# Mutating a minibinder against a CsoR family regulator

The target was a CsoR family transcriptional regulator from Eubacteriales.

Target sequence: MNQEEGCTCRHKHREVTEERGLMNRLNRIEGQIRGIKSMVEDERYCVDIITQVAAVQAALNSFNKVLLERHIKSCVVDDIRRGDSDATVEELCRTLQKMMK

Starting binder sequence: SVEDVANIIKDFQKTFEKDDNMSELELQKDEDVAEIILQLITTLLEAAGGKDKEAIKVKKQFEELIKKIEKEKKEKKKKASQ

Here is the predicted structure of the unmutated complex.
Amino acid sequence: MNQEEGCTCRHKHREVTEERGLMNRLNRIEGQIRGIKSMVEDERYCVDIITQVAAVQAALNSFNKVLLERHIKSCVVDDIRRGDSDATVEELCRTLQKMMK
Amino acid sequence: SVEDVANIIKDFQKTFEKDDNMSELELQKDEDVAEIILQLITTLLEAAGGKDKEAIKVKKQFEELIKKIEKEKKEKKKKASQ
């Protein structure tokens, strides 16, 4: 990727510890989904399965929160300080509006 | 711009206060989104040197809304455990 003008956050190299934290969250979610697959295979009661799906939804929402918090700290701050933040902030606002549904 | 964030905060407040029967999952998502919005306005204030009085006012109003969401989430969790 060769886009450096405006915002480079789309492919920004993360610190190794931050990447491990994000991957640990995804690995946990992956395990939760494997558990749901086992429940379907075992023909578990649908309400119990849906309860576990809600737990996965909560974990995904938590992952999104961490990802966006880090994006603001690293990329949005840089864009605001350079004085070319309007497009970046507007894009974030649209993303947040979608998440509020 | 601070105006864009203020508009989102208004939309968030209308949506939250309009819906009085939110699930624990929905309340947690709203709290998460609200915390991200708060981080954004805080970042904008810090970049402006912390002197934009309108932005400070908007930030304080939103902090109070987040406390309401946390309180409602806590009450919902307590009610579910009874």

All structures and binding effects described here, however plausible, were computed rather than measured.

1. By the model's reckoning, the candidate carrying Thr15Ala and Ile37Gly was a far stronger binder than the starting design. Binder position 15 made no steady target contact in either form. In helix 2, glycine gave up most of isoleucine's contact with target Leu96, but binder Val33 now reached that leucine, while binder Ile36 and Lys29 gained contacts with target Glu69 and the Met100 backbone, respectively. Removing bulk may have let the helix settle closer, although neither mutation was tested alone. This candidate became the template, the design on which further mutations were made.

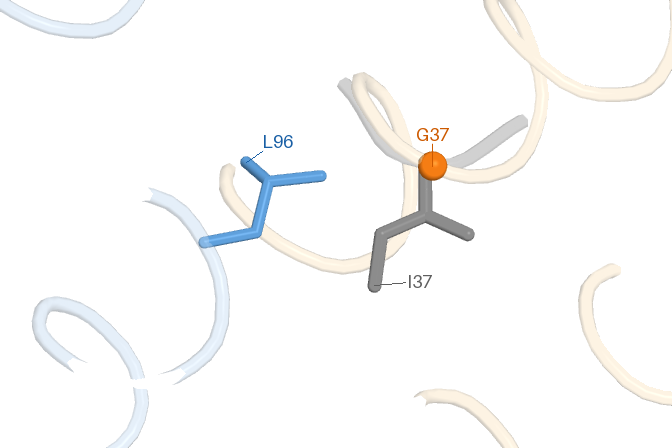
Ile37Gly beside target Leu96, with the old side chain gray, the new one orange and the target residue blue. Each close-up shows one of several predicted models, with close polar atoms joined by dashes; the text follows the consensus of the predictions, so the two can differ.

2. With Phe12Thr, Ile36Arg and Thr43Ile, the binder was predicted to bind far worse than the template, and no reliable complex emerged. Binder Ile36 had nestled among target Lys65, Leu68, Glu69 and Leu96, where arginine might bury a charge. Shrinking binder Phe12 could also have cost hydrophobic contact.

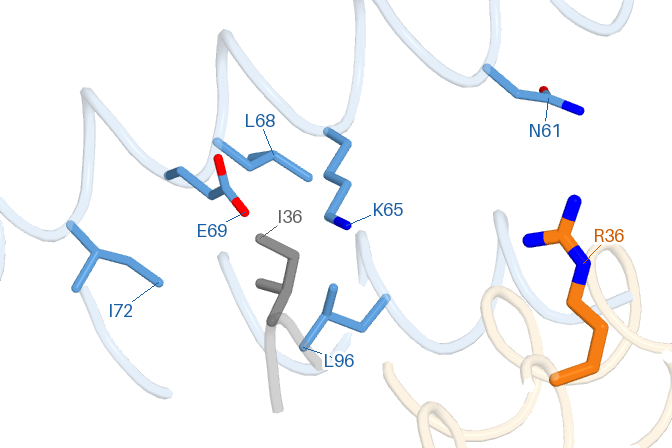
Ile36Arg, overlaid on the template's pose, among target Lys65, Leu68, Glu69 and Leu96.

3. In predicted binding, the Phe12Leu and Gln39Thr candidate was impaired. Binder Leu12 kept target Met100 but no longer reached Leu96 or Gln97, and the shorter Thr39 only grazed target Ile72. Binder Lys29 also lost its hydrogen bonds to the target backbone. Either mutation could have been responsible, and the template stood.

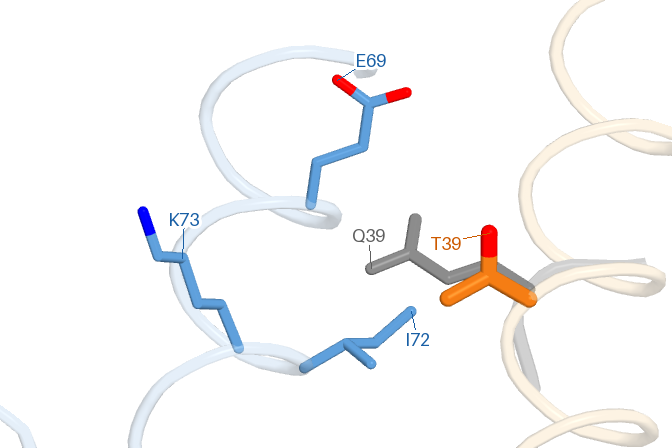
Gln39Thr near target Glu69, Ile72 and Lys73.

4. The computed effect of Leu25Glu, Val33Trp and Gln39Ile was a large reduction in binding, with no dependable placement on the target. Binder Leu25 had rested against target Ala54, Gln57 and Ala58, and binder Val33 against target Leu96, Met99 and Met100. Charge at the first patch or crowding at the second could explain the loss.

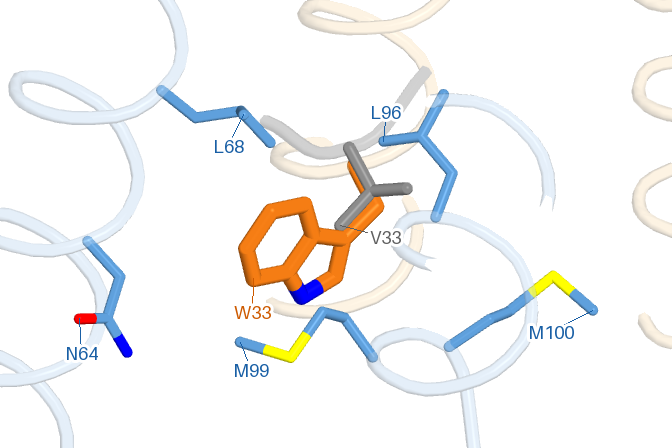
Val33Trp near target Leu68, Leu96, Met99 and Met100.

5. Modelled with the target, the Asp4Ile, Lys29Ile and Asp32Arg candidate seemed a far weaker binder, and its position was uncertain. Isoleucine could not reproduce the side-chain hydrogen bonding of binder Lys29, and arginine presumably turned the salt bridge between binder Asp32 and target Lys65 into repulsion.

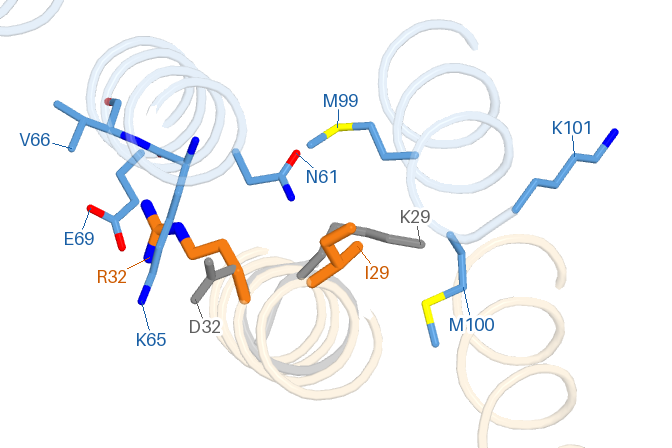
Lys29Ile and Asp32Arg, overlaid on the template's pose, near target Asn61, Lys65, Met99 and Met100.

6. The model rated the Ile8Phe and Leu40Trp candidate a far weaker binder than the template. Binder Trp40 added target Cys93 and Leu96 to leucine's partners, Val89 and Leu92, while binder Phe8 traded target Cys93 for Met100. Hydrogen bonds to target Gln97 and the Met100 backbone disappeared, suggesting that the larger rings disturbed the surrounding fit.

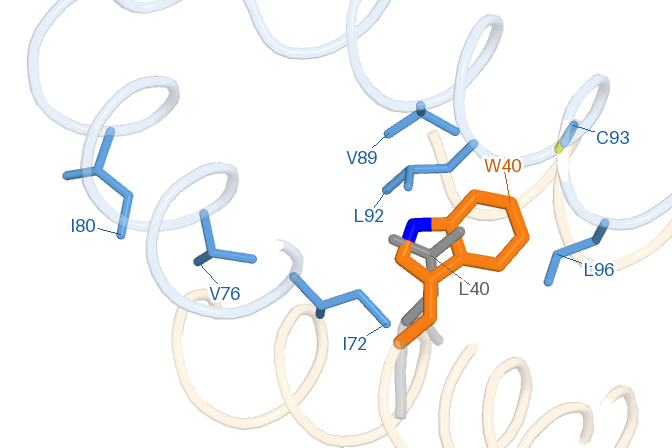
Leu40Trp among target Val89, Leu92, Cys93 and Leu96.

7. With Asp4Lys, Glu35Trp and Ala47Ser, the binder was expected to bind worse. Binder Lys4 replaced a like-charge pairing with a salt bridge to target Glu90, but Trp35 forfeited the bridge to target Lys65 and found no steady partner. Binder position 47 only brushed target Ile80 either way. The lost bridge may have mattered more than the new one.

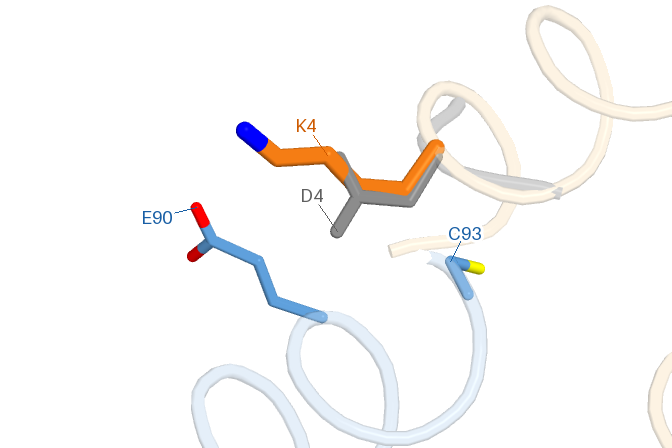
Asp4Lys near target Glu90 and Cys93.

8. Predicted binding of the Asp4Lys and Thr43Val candidate was about unchanged, so the template was kept. Binder Lys4 again paired with target Glu90, and Val43 met target Val77 and Ile80, as the similarly shaped threonine had. This pointed to Glu35Trp or Ala47Ser as the likelier liability in candidate 7.

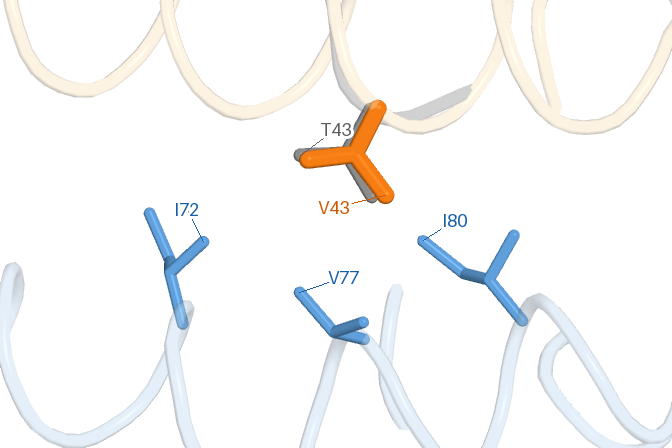
Thr43Val near target Ile72, Val77 and Ile80.

9. The modelled effect of Asp4Asn and Lys29Ile was a large drop in binding, leaving no trustworthy complex. Since binder position 4 had tolerated lysine, the more probable cause was the loss of Lys29, which had hydrogen-bonded to the backbone of target Met99 and Met100.

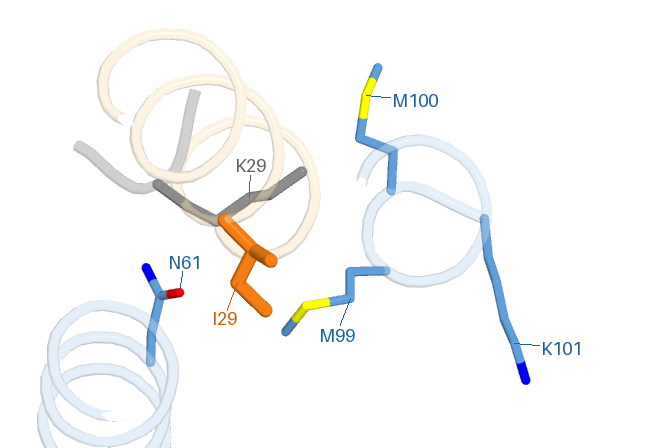
Lys29Ile near target Asn61, Met99, Met100 and Lys101.

10. In the modelled complex, the Phe12Leu, Asp30Leu and Thr43Leu candidate appeared a stronger binder, and it became the template. Binder Leu43 offered target Val77 and Ile80 a larger, wholly nonpolar side chain, a plausible source of the gain. Binder Leu12 retained only target Met100, which Leu30 scarcely reached, and binder Gln39 gained a hydrogen bond to target Glu69. No mutation was isolated, but the presence of Phe12Leu here cast suspicion on Gln39Thr in candidate 3.

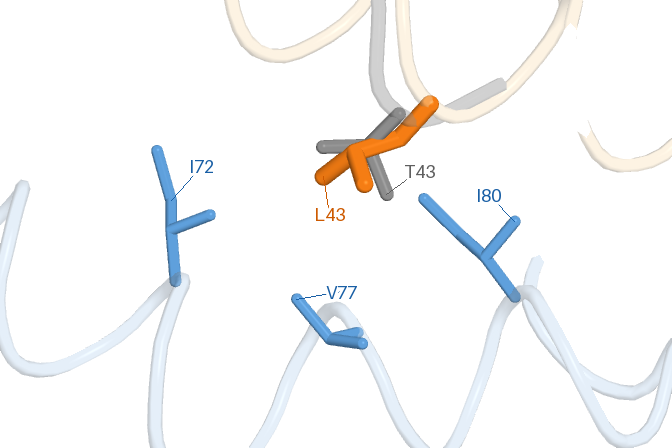
Thr43Leu near target Ile72, Val77 and Ile80.

11. By the model's estimate, the Val5Leu and Leu44Met candidate was about as good a binder as the new template. Binder Leu5 made firmer contact with target Cys93, and Met44 reached target Val89 as well as Ile80. Binder Leu40, however, exchanged target Val89 for Ile72, so packing may simply have been redistributed. Neither mutation was kept.

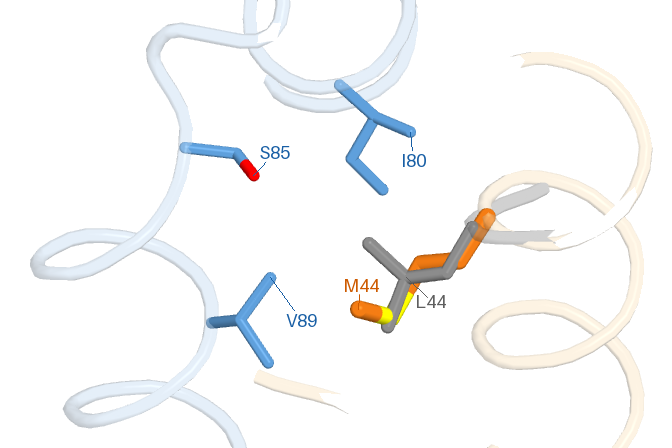
Leu44Met near target Ile80, Ser85 and Val89.

12. Given Asp32Glu and Leu43Ile, the binder was predicted to bind worse. The longer Glu32 still touched target Lys65 but lost the salt bridge. Binder Ile43 kept target Val77 and Ile80, while binder Gln39 lost its hydrogen bond to target Glu69. Even with charge and hydrophobicity preserved, length or branching apparently mattered.

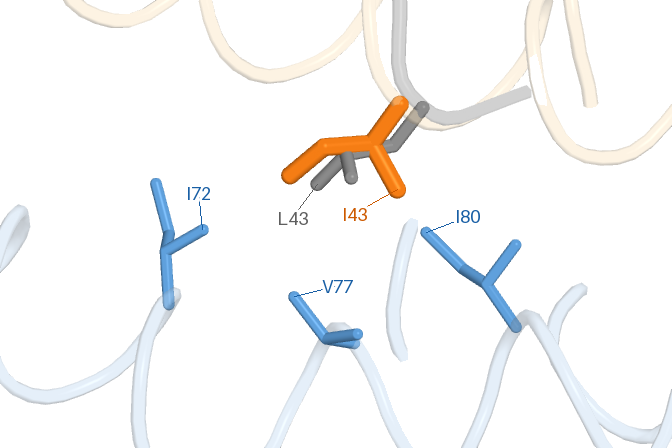
Leu43Ile near target Ile72, Val77 and Ile80.

13. In computed binding, the Lys29His, Gln39Glu and Glu46Arg candidate was severely impaired. Binder His29 bonded to the backbone of target Met99 instead of Lys101. Binder Glu39 lay against target Ile72 and lacked glutamine's hydrogen bond to target Glu69, perhaps because the acids repelled. Binder position 46 had no steady partner before or after.

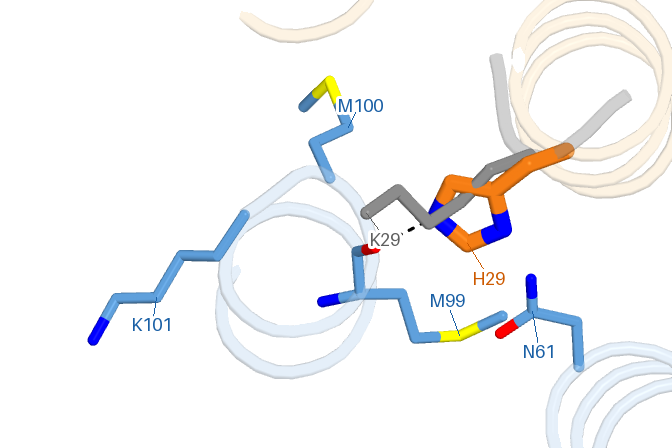
Lys29His near target Asn61, Met99, Met100 and Lys101.

14. Judged against the template, the predicted effect of Asp4Ser and Lys29Glu was reduced binding. Binder Ser4 hydrogen-bonded to target Glu90, but Glu29 left the target's last residues for Asn61. A carboxylate cannot donate hydrogen bonds to backbone oxygens as lysine can, which may explain the move.

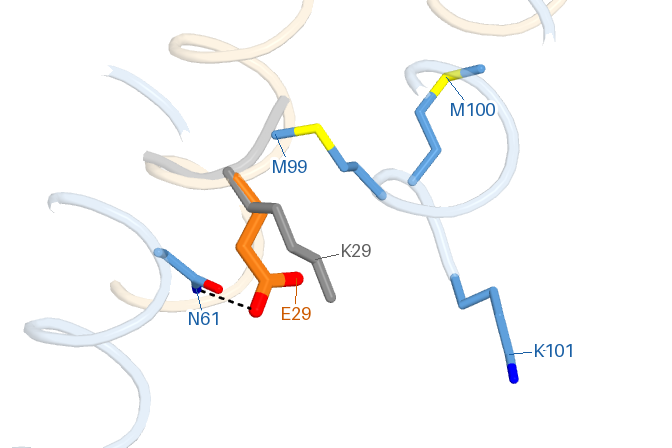
Lys29Glu near target Asn61, Met99, Met100 and Lys101.

15. As modelled, the Lys29Phe, Gln39Arg and Leu40Val candidate seemed a weaker binder. Binder Arg39 formed a salt bridge with target Glu69, but Phe29 lost the hydrogen bond to target Lys101, and the smaller Val40 no longer reached target Leu92. Binder Val33 also parted from target Met99 and Met100. These losses probably outweighed the bridge.

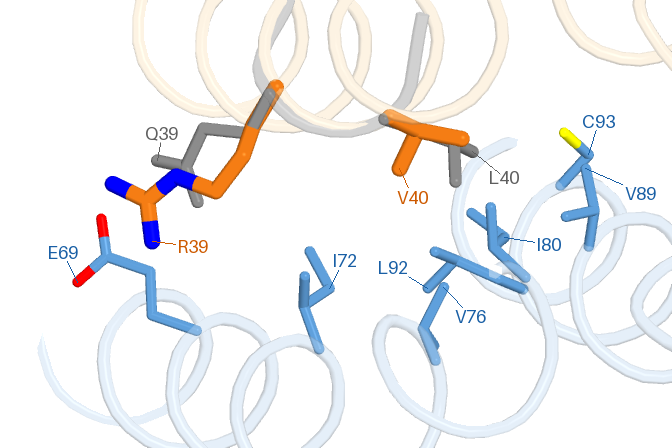
Leu40Val and Gln39Arg near target Glu69, Ile72, Val89 and Leu92.

16. The model judged the Ile8Tyr and Lys29Met candidate a far weaker binder. Binder Tyr8 gained target Leu96 but gave up Cys93 and Met100. Methionine, though close to lysine in length, lacked the amine to bond with the backbone of target Lys101. Both changes echoed earlier losses, and either could have contributed.

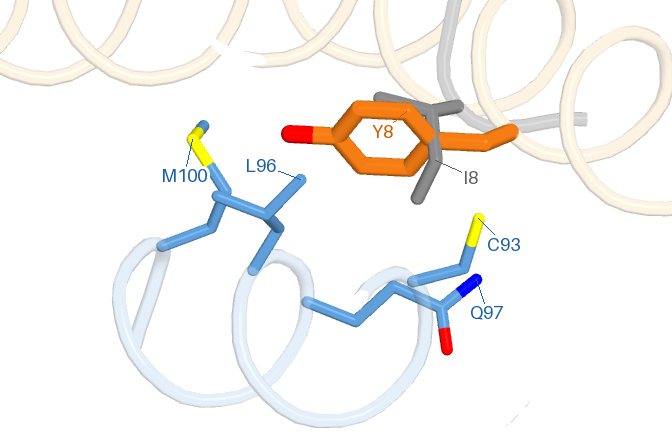
Ile8Tyr near target Cys93, Leu96, Gln97 and Met100.

17. With Ser1Arg, Val33Ile and Leu43Phe, the binder was expected to bind worse. Binder position 1 remained peripheral, and Ile33 kept valine's partners, target Leu96, Met99 and Met100. Binder Phe43 exchanged target Ile80 for Ile72. Added bulk may have fitted poorly, but the contacts gave no clear explanation.

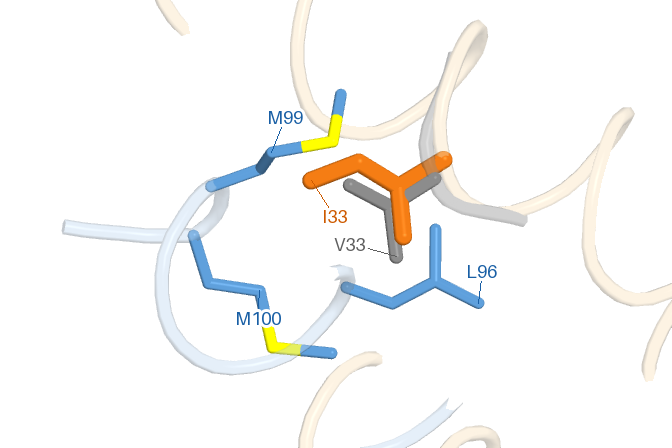
Val33Ile near target Leu96, Met99 and Met100.

18. Predicted binding of the Lys29Leu, Asp32Arg and Ile56Lys candidate was greatly impaired, and no convincing complex formed. As in candidate 5, the binder lost the side chains that had engaged the target's terminal backbone and Lys65. Binder Ile56, in helix 3, had no steady target contact, although a charge there might have unsettled the fold.

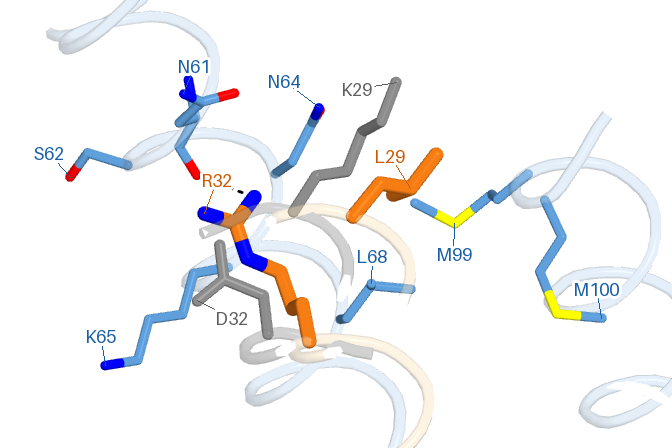
Lys29Leu and Asp32Arg, overlaid on the template's pose, near target Asn61, Lys65, Met99 and Met100.

19. The computed effect of Leu25Phe and Lys29Ile was a reduction in binding. Binder Phe25 preserved leucine's contacts with target Gln57 and Ala58, whereas Ile29 merely skimmed target Asn61, Met99 and Met100 and made no bond to Lys101. The missing lysine again seemed the likelier cause.

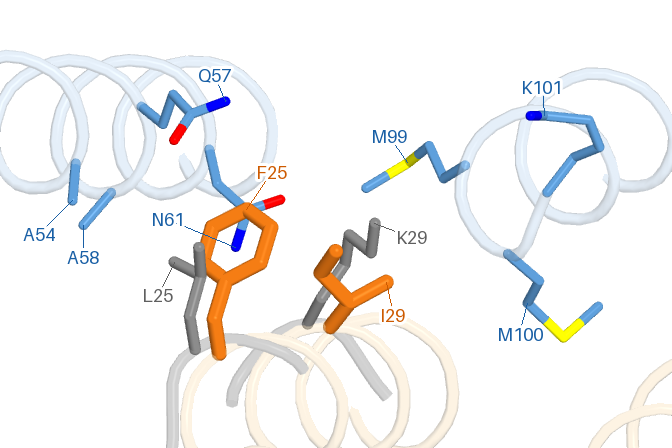
Leu25Phe and Lys29Ile near target Gln57, Ala58, Asn61 and Met100.

The best design overall was candidate 10, predicted to bind far better than the start. It carried Thr15Ala and Ile37Gly from candidate 1, together with Phe12Leu, Asp30Leu and Thr43Leu.

Final binder sequence: SVEDVANIIKDLQKAFEKDDNMSELELQKLEDVAEIGLQLITLLLEAAGGKDKEAIKVKKQFEELIKKIEKEKKEKKKKASQ

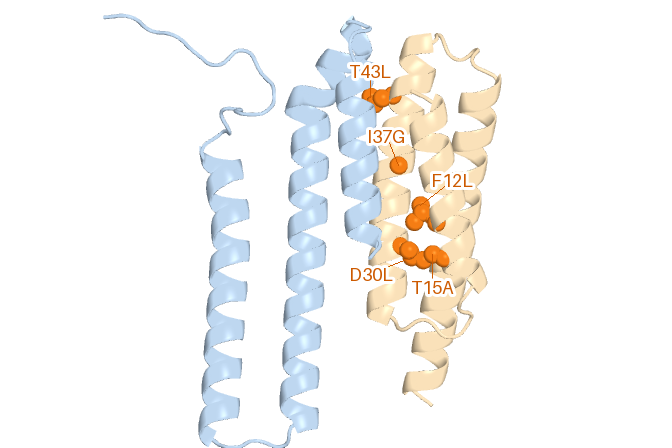
The final complex, with the target pale blue, the binder pale orange and side chains that differ from the start as orange spheres.

The predictions favored a hydrophobic face of moderately sized side chains on binder helix 2. Val33 and Ile36 covered target Leu68, Leu96, Met99 and Met100, while leucines at 40, 43 and 44 covered target Val77, Ile80, Val89 and Leu92, with glycine at 37 possibly allowing a close approach. Binder Leu25 extended this face to target Gln57 and Ala58, and Ile8, Asp11 and Leu12 of helix 1 engaged the target around Gln97 and Met100.

The favored polar residues were binder Lys29 for the target's terminal backbone, Asp32 and Glu35 for target Lys65, and Gln39 for target Glu69. Every candidate that replaced Lys29 fared worse. The predictions also disfavored aromatic rings at binder positions 8, 33, 35, 40 and 43, and arginine at 32 or 36, although each of these was tested only alongside other mutations.